Redesigning a minibinder for the transcriptional regulator YtcD

Target, the putative HTH-type transcriptional regulator YtcD from Bacteria: MTQQERSMFNCPVEATLSLIGGKYKPIILWHLIKEPLHYMELQRLIPGATPKMLSQQLRGLETSGMISREVIPEKPPRTIYSLTEFGTSIIPVLDVMCTWGTDYLNGLNVKTPCQKQERG
Starting binder, a 90-residue minibinder: SEAEKRQKKLLVKYAEAYYRAVKMIVENFGKKGRNEAEKYLKKAKKREKKVKEMAKANKSNEEIKAETKKLVKVLEKLLKLQKKRAKAEQ

A model of the two together, with the target as the first chain:
Amino acid sequence: MTQQERSMFNCPVEATLSLIGGKYKPIILWHLIKEPLHYMELQRLIPGATPKMLSQQLRGLETSGMISREVIPEKPPRTIYSLTEFGTSIIPVLDVMCTWGTDYLNGLNVKTPCQKQERG
Amino acid sequence: SEAEKRQKKLLVKYAEAYYRAVKMIVENFGKKGRNEAEKYLKKAKKREKKVKEMAKANKSNEEIKAETKKLVKVLEKLLKLQKKRAKAEQ
Repeated sequence: MTQQERSMFNCPVEATLSLIGGKYKPIILWHLIKEPLHYMELQRLIPGATPKMLSQQLRGLETSGMISREVIPEKPPRTIYSLTEFGTSIIPVLDVMCTWGTDYLNGLNVKTPCQKQERG
Repeated sequence: SEAEKRQKKLLVKYAEAYYRAVKMIVENFGKKGRNEAEKYLKKAKKREKKVKEMAKANKSNEEIKAETKKLVKVLEKLLKLQKKRAKAEQ
């Protein structure tokens, strides 16, 4: 990362987006809260993502330190992804996104599997 | 000030989010690990409740942040247990 990149956020939202910006990054992080997941489990949970896009988003999250990746030596080899301690720091943001989205969808009379379980 | 009042509301939201994360993790544990995991759920609820009480009592934002950090530590310990268990089970 260049010095320019480290110093050029015009507002804090840009810093947040540098970590979780992208179509699927927040969705991947959300699913990983409950448990570590293998690549194929993430693919099934996010069927709208092409394999190339899912892999790119996972690499980005790994590079930024939000998730860790472990290769399990099986036939064929499997990868498992989990949140890091740094990754867990974003949970309040993900929770607010889910709460806001739930309220929005309730206004449209729609429910999704992503609905939060507990009312605060 | 209004800024401090808004910050206090946000800190409560953070505690609620961290508690919900602990609950999601504990509920995802199988029978074998549930008893150990459930002690973390109890600790997390106690810390969340304390944060809410401190906010209602108009405690300083620094005091409320410190209590929220205790809840984050409960979550971090639970995540270590979760990762260890997931690795053993594949």

The site on YtcD combines three kinds of surface. Helical residues supply I33, K34, E41, E85, T88, S89, I91, P92 and D95. Strands add E70, I72, R78, I80, S82 and L83, and loops add E35, P36, L37, H38, Q117, R119 and G120. It is a mixed surface: greasy patches around I33, I91 and P92, with acidic residues scattered between them. The binder is mostly helical, and the swaps below fall on its first and third helices and its C-terminal tail.

Every structure and every change in binding described here is a computer model's prediction; nothing was observed in an experiment. The model cannot place the starting design on YtcD with confidence, so the first reference comes without a contact map. Each mutant is compared with the reference, the best design so far.

1. Is the mutant carrying E16→Q and N28→F predicted to bind worse than the reference? Yes, worse. Both residues sit on the binder's first helix. E16→Q removes a negative charge, and N28→F trades a small polar amide for a large aromatic ring. Neither the old nor the new side chain has a trustworthy position against YtcD, so the contacts can't explain the drop. The starting design remains the reference.

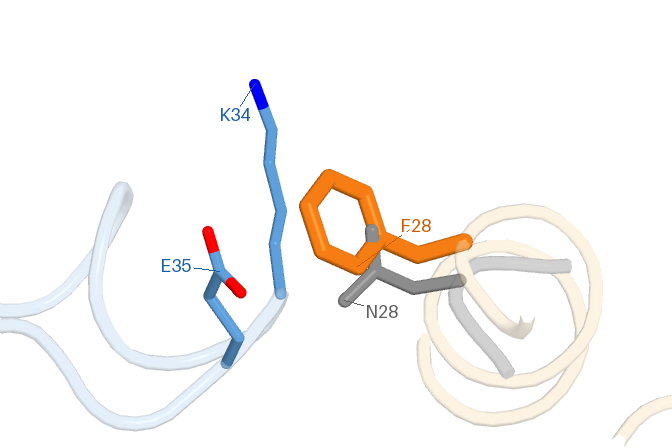
The N28→F swap near target residues K34 and E35, with the old side chain in gray, the new one in orange and the target's residues in blue. The close-ups each come from a single predicted structure, whose polar contacts are dashed; some don't hold up in repeat predictions, and the text doesn't count them.

2. Does E27→Q, a single swap on helix 1, make the modelled association less stable? No, its predicted stability is about the same. The swap keeps the side chain's size and polarity but removes its negative charge. That charge may simply matter little here, though without a reliable pose this is a guess. The reference is unchanged.

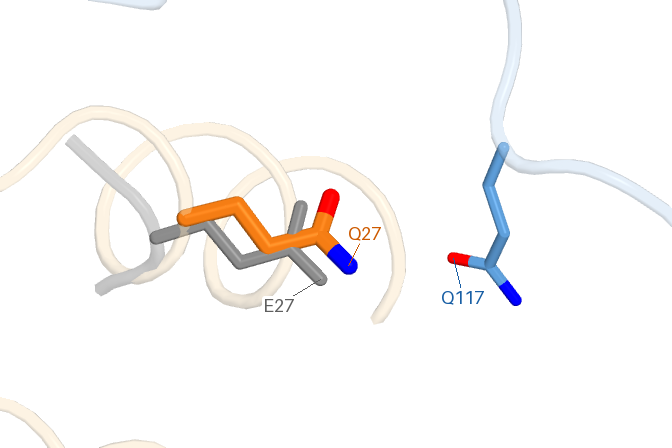
The E27→Q swap on the binder, drawn with target residue Q117.

3. Do Y18→M, Y19→Q, M24→Q and I25→D, all on helix 1, weaken the predicted interaction? Yes, the model expects it to weaken. Two aromatic rings go, a flexible nonpolar side chain becomes a polar amide, and a greasy isoleucine becomes a negatively charged aspartate. So much lost nonpolar surface could plausibly hurt, but no dependable contacts exist to test the idea, and four swaps made together can't be told apart. The reference stays put.

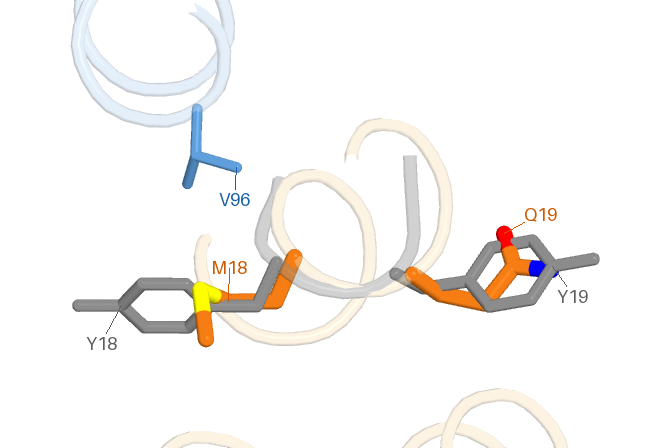
The Y18→M and Y19→Q swaps near target residue V96, with the old binder laid onto the new pose.

4. Is the mutant with A21→V on helix 1 and Q90→K at the C-terminal end predicted to bind worse than the reference? Yes, worse. The first swap adds a little nonpolar bulk; the second puts a positive charge on the tail. Neither position is confidently placed before or after, so the cause stays open, and the reference doesn't move.

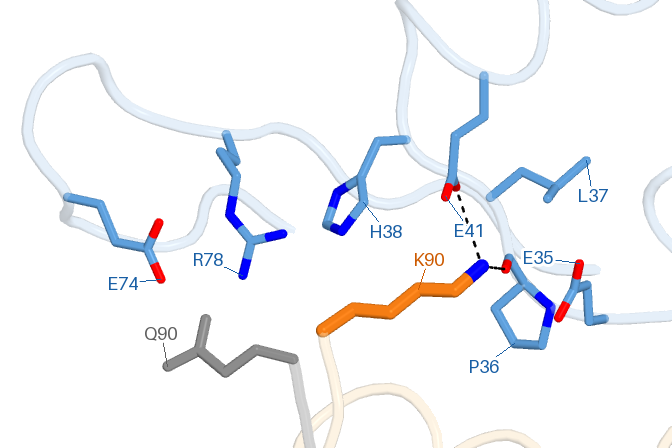
The Q90→K swap near target residues E35, P36, L37, H38, E41, E74 and R78.

5. Do A86→E, late in helix 3, and Q90→M, in the tail, make the computed association less stable? Yes, it becomes less stable. A small nonpolar residue gains a negative charge while a polar one turns greasy. The site has several acidic residues, so an added glutamate might be unwelcome, but the model gives no firm contacts to confirm it. The reference is kept.

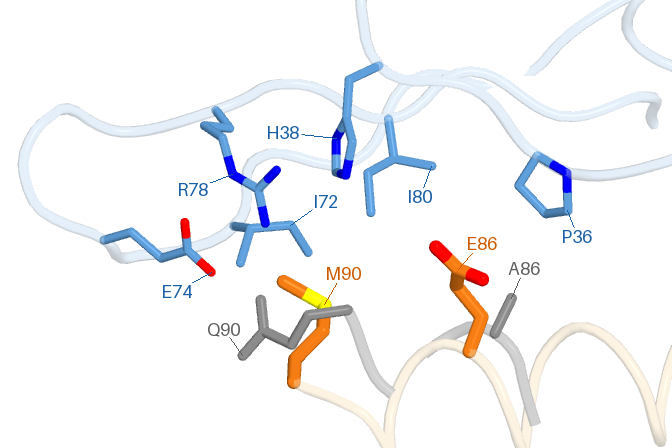
The A86→E and Q90→M swaps near target residues P36, H38, I72, E74, R78 and I80.

6. Does A86→Y, made alone, weaken the predicted interaction? No, the interaction is expected to tighten. Alanine had no reliable contact here. The new tyrosine rests against the target's P36 and hydrogen-bonds to its E41, and the complex now has a pose the model trusts. A likely reason is that tyrosine offers both a broad ring for proline and a polar group for glutamate. This mutant becomes the reference.

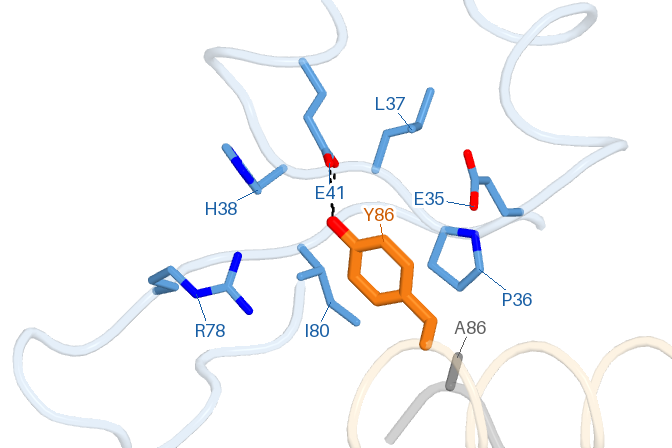
The A86→Y swap among target residues E35, P36, L37, H38, E41, R78 and I80.

7. Is the mutant with Y18→A on helix 1 and Q82→I on helix 3 predicted to bind worse than the reference? Yes, far worse. In the reference, Y18 lies against I91 and P92, while the side chain of Q82 hydrogen-bonds to the backbone of I33 and K34 and touches E35 and P36. After the swaps, neither position can be placed reliably. Alanine is too small to replace the ring, and isoleucine's side chain can't hydrogen-bond, so either loss could contribute. The reference holds.

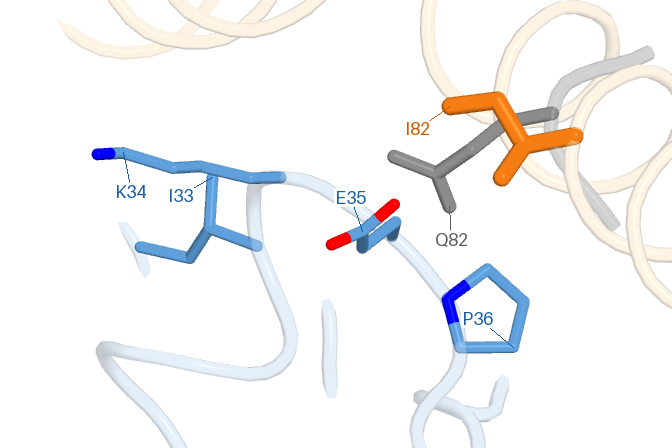
The Q82→I swap near target residues I33, K34, E35 and P36.

8. Do Y14→D on helix 1 and Q82→L on helix 3 make the modelled association less stable? Yes, much less stable. Y14 had been sitting against P92, and Q82 had been making its backbone hydrogen bonds to I33 and K34. Both contacts vanish along with the confident pose. Aspartate offers a charge where a ring met proline, and leucine can't hydrogen-bond through its side chain, so both swaps are suspects. The reference survives.

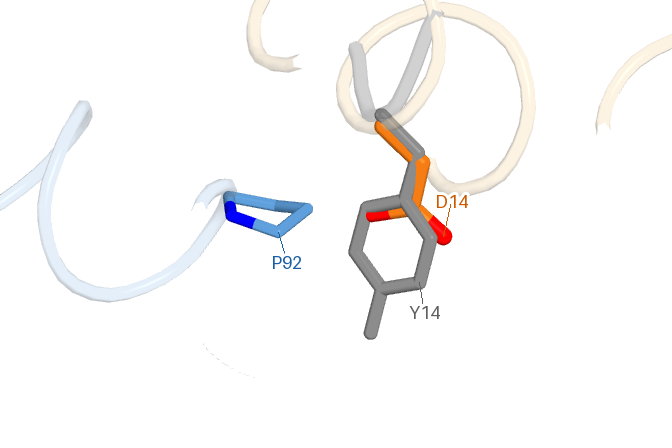
The Y14→D swap near target residue P92, with the variant laid onto the earlier design's pose.

9. Do A21→V and I25→F on helix 1, with L79→Y and K83→M on helix 3, weaken the predicted interaction? Yes, it is expected to weaken greatly. Beforehand, A21 nestles against I91, I25 meets I33, and L79 only grazes I33 and T88. K83 does more: it lies along P36, forms a salt bridge with E70 and hydrogen-bonds to S82. None of these contacts can be relied on afterwards. Methionine can't carry K83's charge, which may be part of the cost, but the four swaps aren't separated. The reference is unchanged.

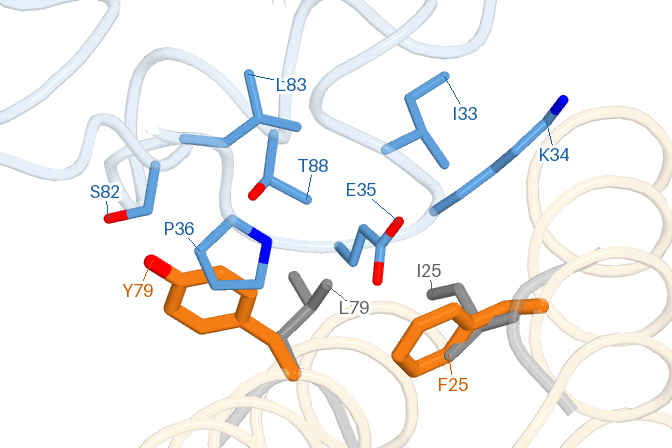
The I25→F and L79→Y swaps near target residues I33, K34, E35, P36, S82, L83 and T88, with the variant laid onto the earlier design's pose.

10. Is the mutant with A17→S on helix 1 and Q82→N on helix 3 predicted to bind worse than the reference? No, it's better. S17 keeps alanine's contacts with P92 and D95 and adds a hydrogen bond to D95. N82 still hydrogen-bonds to the backbone of K34, but gives up the bond to I33 and the contacts with E35 and P36. The small polar serine beside an acidic residue is a plausible source of the gain, though the pair was only tried together. Both swaps carry forward.

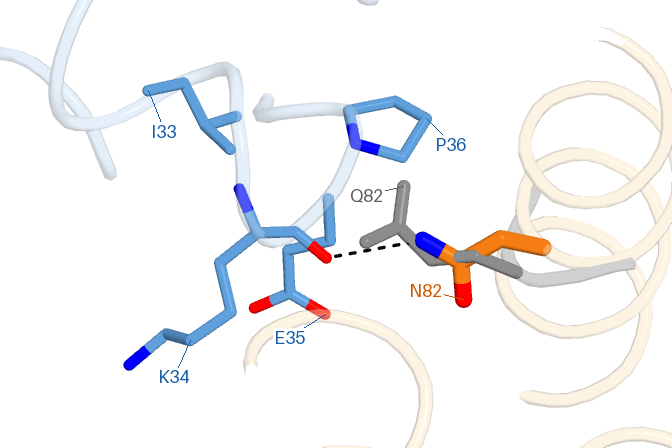
The Q82→N swap near target residues I33, K34, E35 and P36.

11. Do L79→M on helix 3 and Q90→N in the tail make the computed association less stable? No, it becomes more stable. Residue 79 shifts from T88 to L83. Q90 had hydrogen-bonded to R78, and N90 now does so through its own backbone. Elsewhere, L75 reaches T88 and Y86 reaches L37, while K83 loses its hydrogen bond to S82. Methionine's flexibility may help it settle among nonpolar neighbors, but neither swap can claim the credit. This mutant is the new reference.

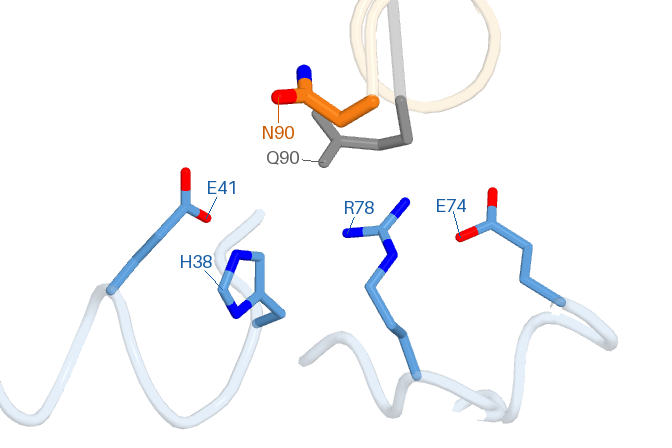
The Q90→N swap near target residues H38, E41, E74 and R78.

12. Does A21→M, alone on helix 1, weaken the predicted interaction? Yes, severely. On paper it looks generous: A21 touches only I91, whereas M21 touches W30, I33, I91 and D95, and Y18, M24 and M79 pick up contacts too. The added contacts don't explain the fall. One possibility is that this tight spot has no comfortable room for a long side chain. The reference keeps its alanine.

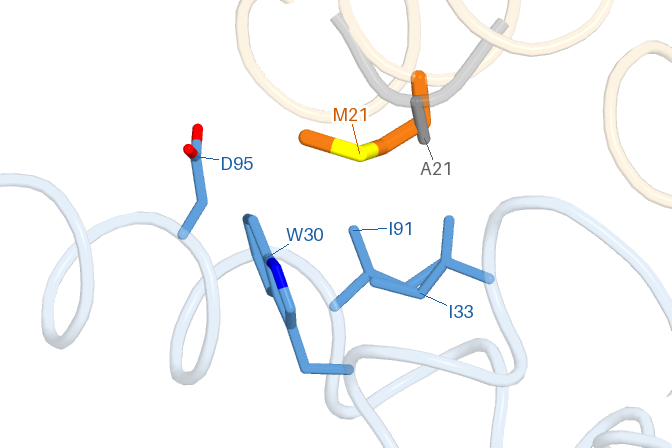
The A21→M swap among target residues W30, I33, I91 and D95.

13. Is the mutant with S17→Y and M24→R on helix 1, and K83→Q and K87→Y on helix 3, predicted to bind worse than the reference? Yes, far worse. Y17 reaches V96 as well as P92 and D95 but loses serine's hydrogen bond to D95. R24 leaves I33 for W30 and a salt bridge with D95. Q83 keeps only P36, and Y87 hydrogen-bonds to E70 while still touching I80. E70 has therefore lost both its lysine partners, a likely contributor among four tangled swaps. The reference stands.

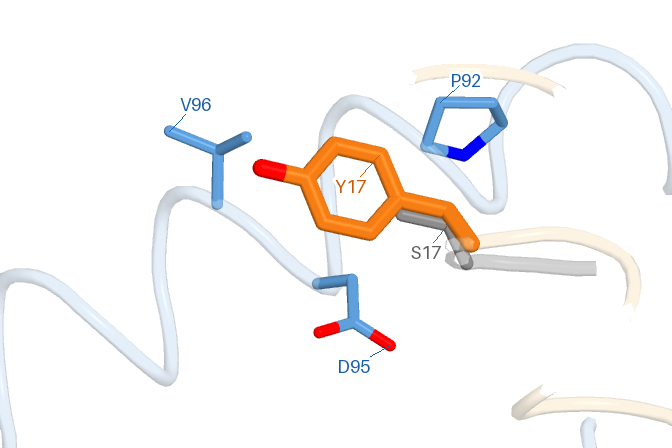
The S17→Y swap near target residues P92, D95 and V96.

14. Does Y86→K, alone on helix 3, make the modelled association less stable? No, its predicted stability is about the same. Y86 touches E35, P36, L37, E41 and I80, and hydrogen-bonds to E41 and to the backbone of H38. K86 keeps P36 and I80 and forms salt bridges with E35 and E41. It seems that charge pairing can roughly make up for the lost ring. With no gain, the reference retains tyrosine.

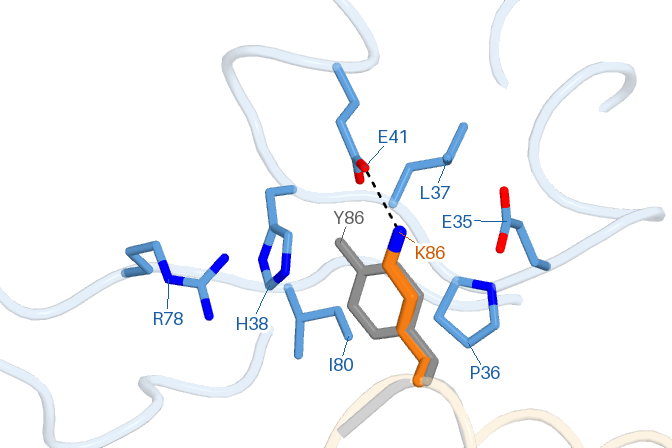
The Y86→K swap among target residues E35, P36, L37, H38, E41, R78 and I80.

15. Do N82→Q and K83→L, neighbors on helix 3, weaken the predicted interaction? Yes, the model has it weakening. Q82 keeps the hydrogen bond to K34's backbone and regains E35 and P36. L83 still lies against P36 but can't form lysine's salt bridge with E70, the more obvious loss. M79 also lets go of L83, while M24 gains K34. The two swaps came together, so the blame remains tentative, and the reference is unchanged.

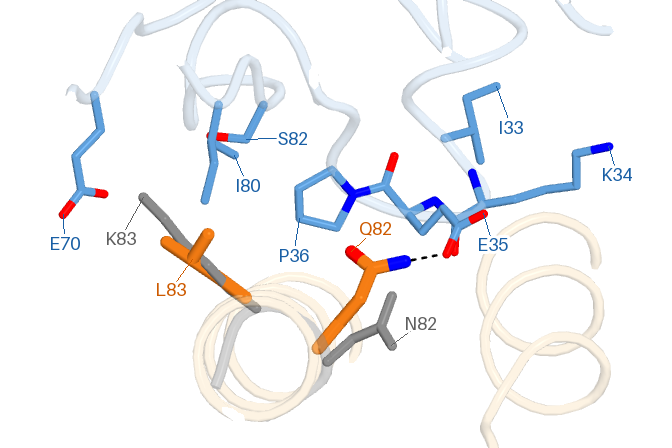
The N82→Q and K83→L swaps near target residues I33, K34, E35, P36, E70, I80 and S82.

16. Is the Y18→V mutant, a lone swap on helix 1, predicted to bind worse than the reference? Yes, far worse. Y18 sits against P92; V18 has no lasting contact with the target. M24 gains K34 and K83 regains its hydrogen bond to S82, but N28 loses its packing against K34 and Y86 loses L37. Valine is probably too small to do the ring's job. Tyrosine stays in the reference.

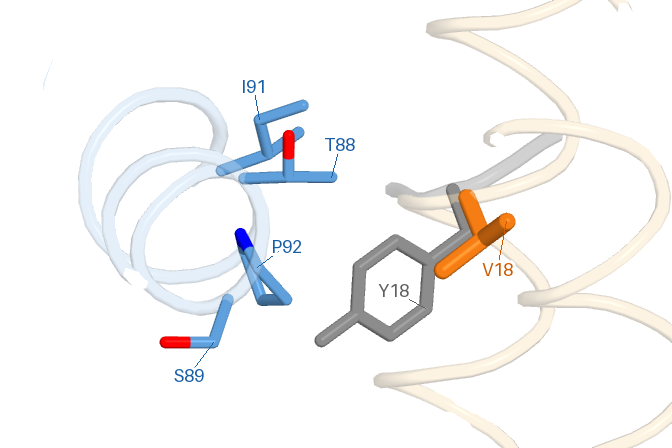
The Y18→V swap near target residues T88, S89, I91 and P92.

17. Do M24→D and I25→W, side by side on helix 1, make the computed association less stable? Yes, much less stable. M24 had been touching I33, and I25 had been touching K34. Neither replacement has a dependable position. A charged aspartate suits nonpolar I33 poorly, and tryptophan is far bulkier than isoleucine, so either could be at fault. The reference remains as it was.

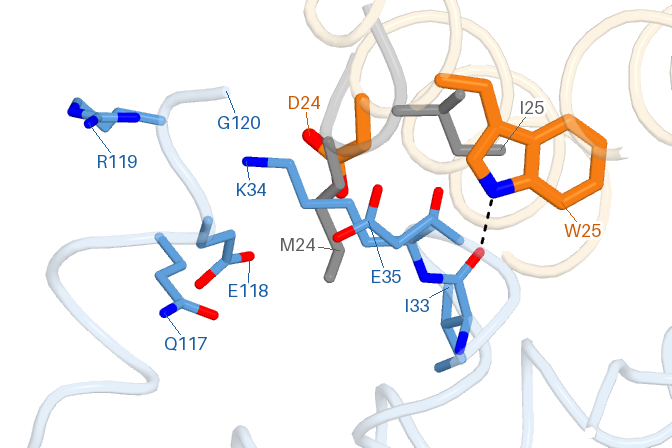
The M24→D and I25→W swaps near target residues I33, K34, E35, Q117, E118, R119 and G120.

18. Do Y14→A on helix 1 and V72→L, E76→N and K87→L on helix 3 weaken the predicted interaction? No, it is expected to tighten. A14 still touches P92. L72 reaches T88 and S89, where valine held nothing steadily. E76 had sat uncomfortably near E85, negative beside negative; N76 stays close without the charge and hydrogen-bonds to T88. L87 gives up the salt bridge with E70 but covers I72 and I80. Relieving the repulsion and adding nonpolar contact are both plausible reasons, not separable here. All four swaps enter the reference.

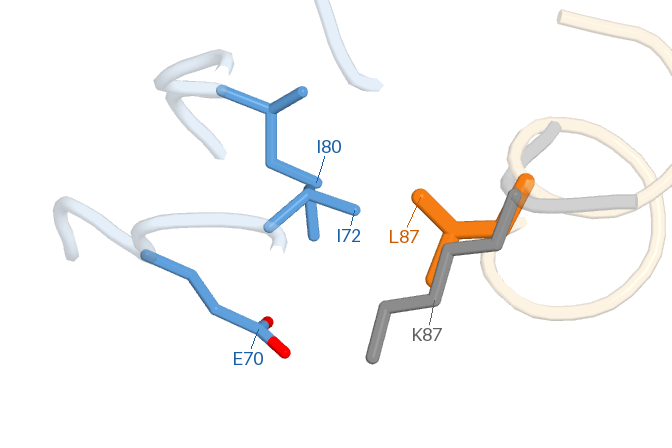
The K87→L swap near target residues E70, I72 and I80.

That last mutant is the best design overall, predicted to bind far better than the starting one, and with a confident pose.

Final binder: SEAEKRQKKLLVKAAESYYRAVKMIVENFGKKGRNEAEKYLKKAKKREKKVKEMAKANKSNEEIKAETKKLLKVLNKLMKLNKKRYLAEN

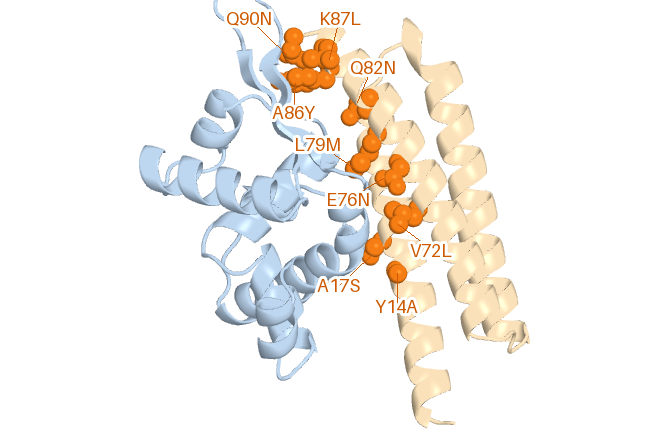
The whole final complex, with the target in pale blue, the binder in pale orange and the side chains that differ from the start as orange spheres.

What does this target want from a binder? The predictions favor two helices working together. On helix 1, position 18 wants tyrosine's ring against S89 and P92: valine alone was costly, and alanine and methionine appeared only in weaker mutants. Position 21 wants to stay small beside I91, since methionine alone was costly and valine fared poorly in company. Serine suits position 17, next to D95. Positions 24 and 25 look best left nonpolar, near I33 and K34, and not too bulky at 25, though their replacements were never tested alone.

On helix 3, position 86 wants a side chain that can engage both P36 and E41. Tyrosine does this, and lysine is predicted to do about as well. Position 83 favors lysine, which pairs with E70; every replacement came in a weaker mutant, always with other swaps. Position 82 favors a polar amide that can reach K34's backbone, rather than a greasy side chain. Leucines at 72 and 87 and an uncharged asparagine at 76, near E85, look favorable as a group.

The things to avoid are bulk at 21, a lost ring at 18 and, more tentatively, negative charge beside the target's glutamates. A longer contact list is no guarantee either, as A21→M shows.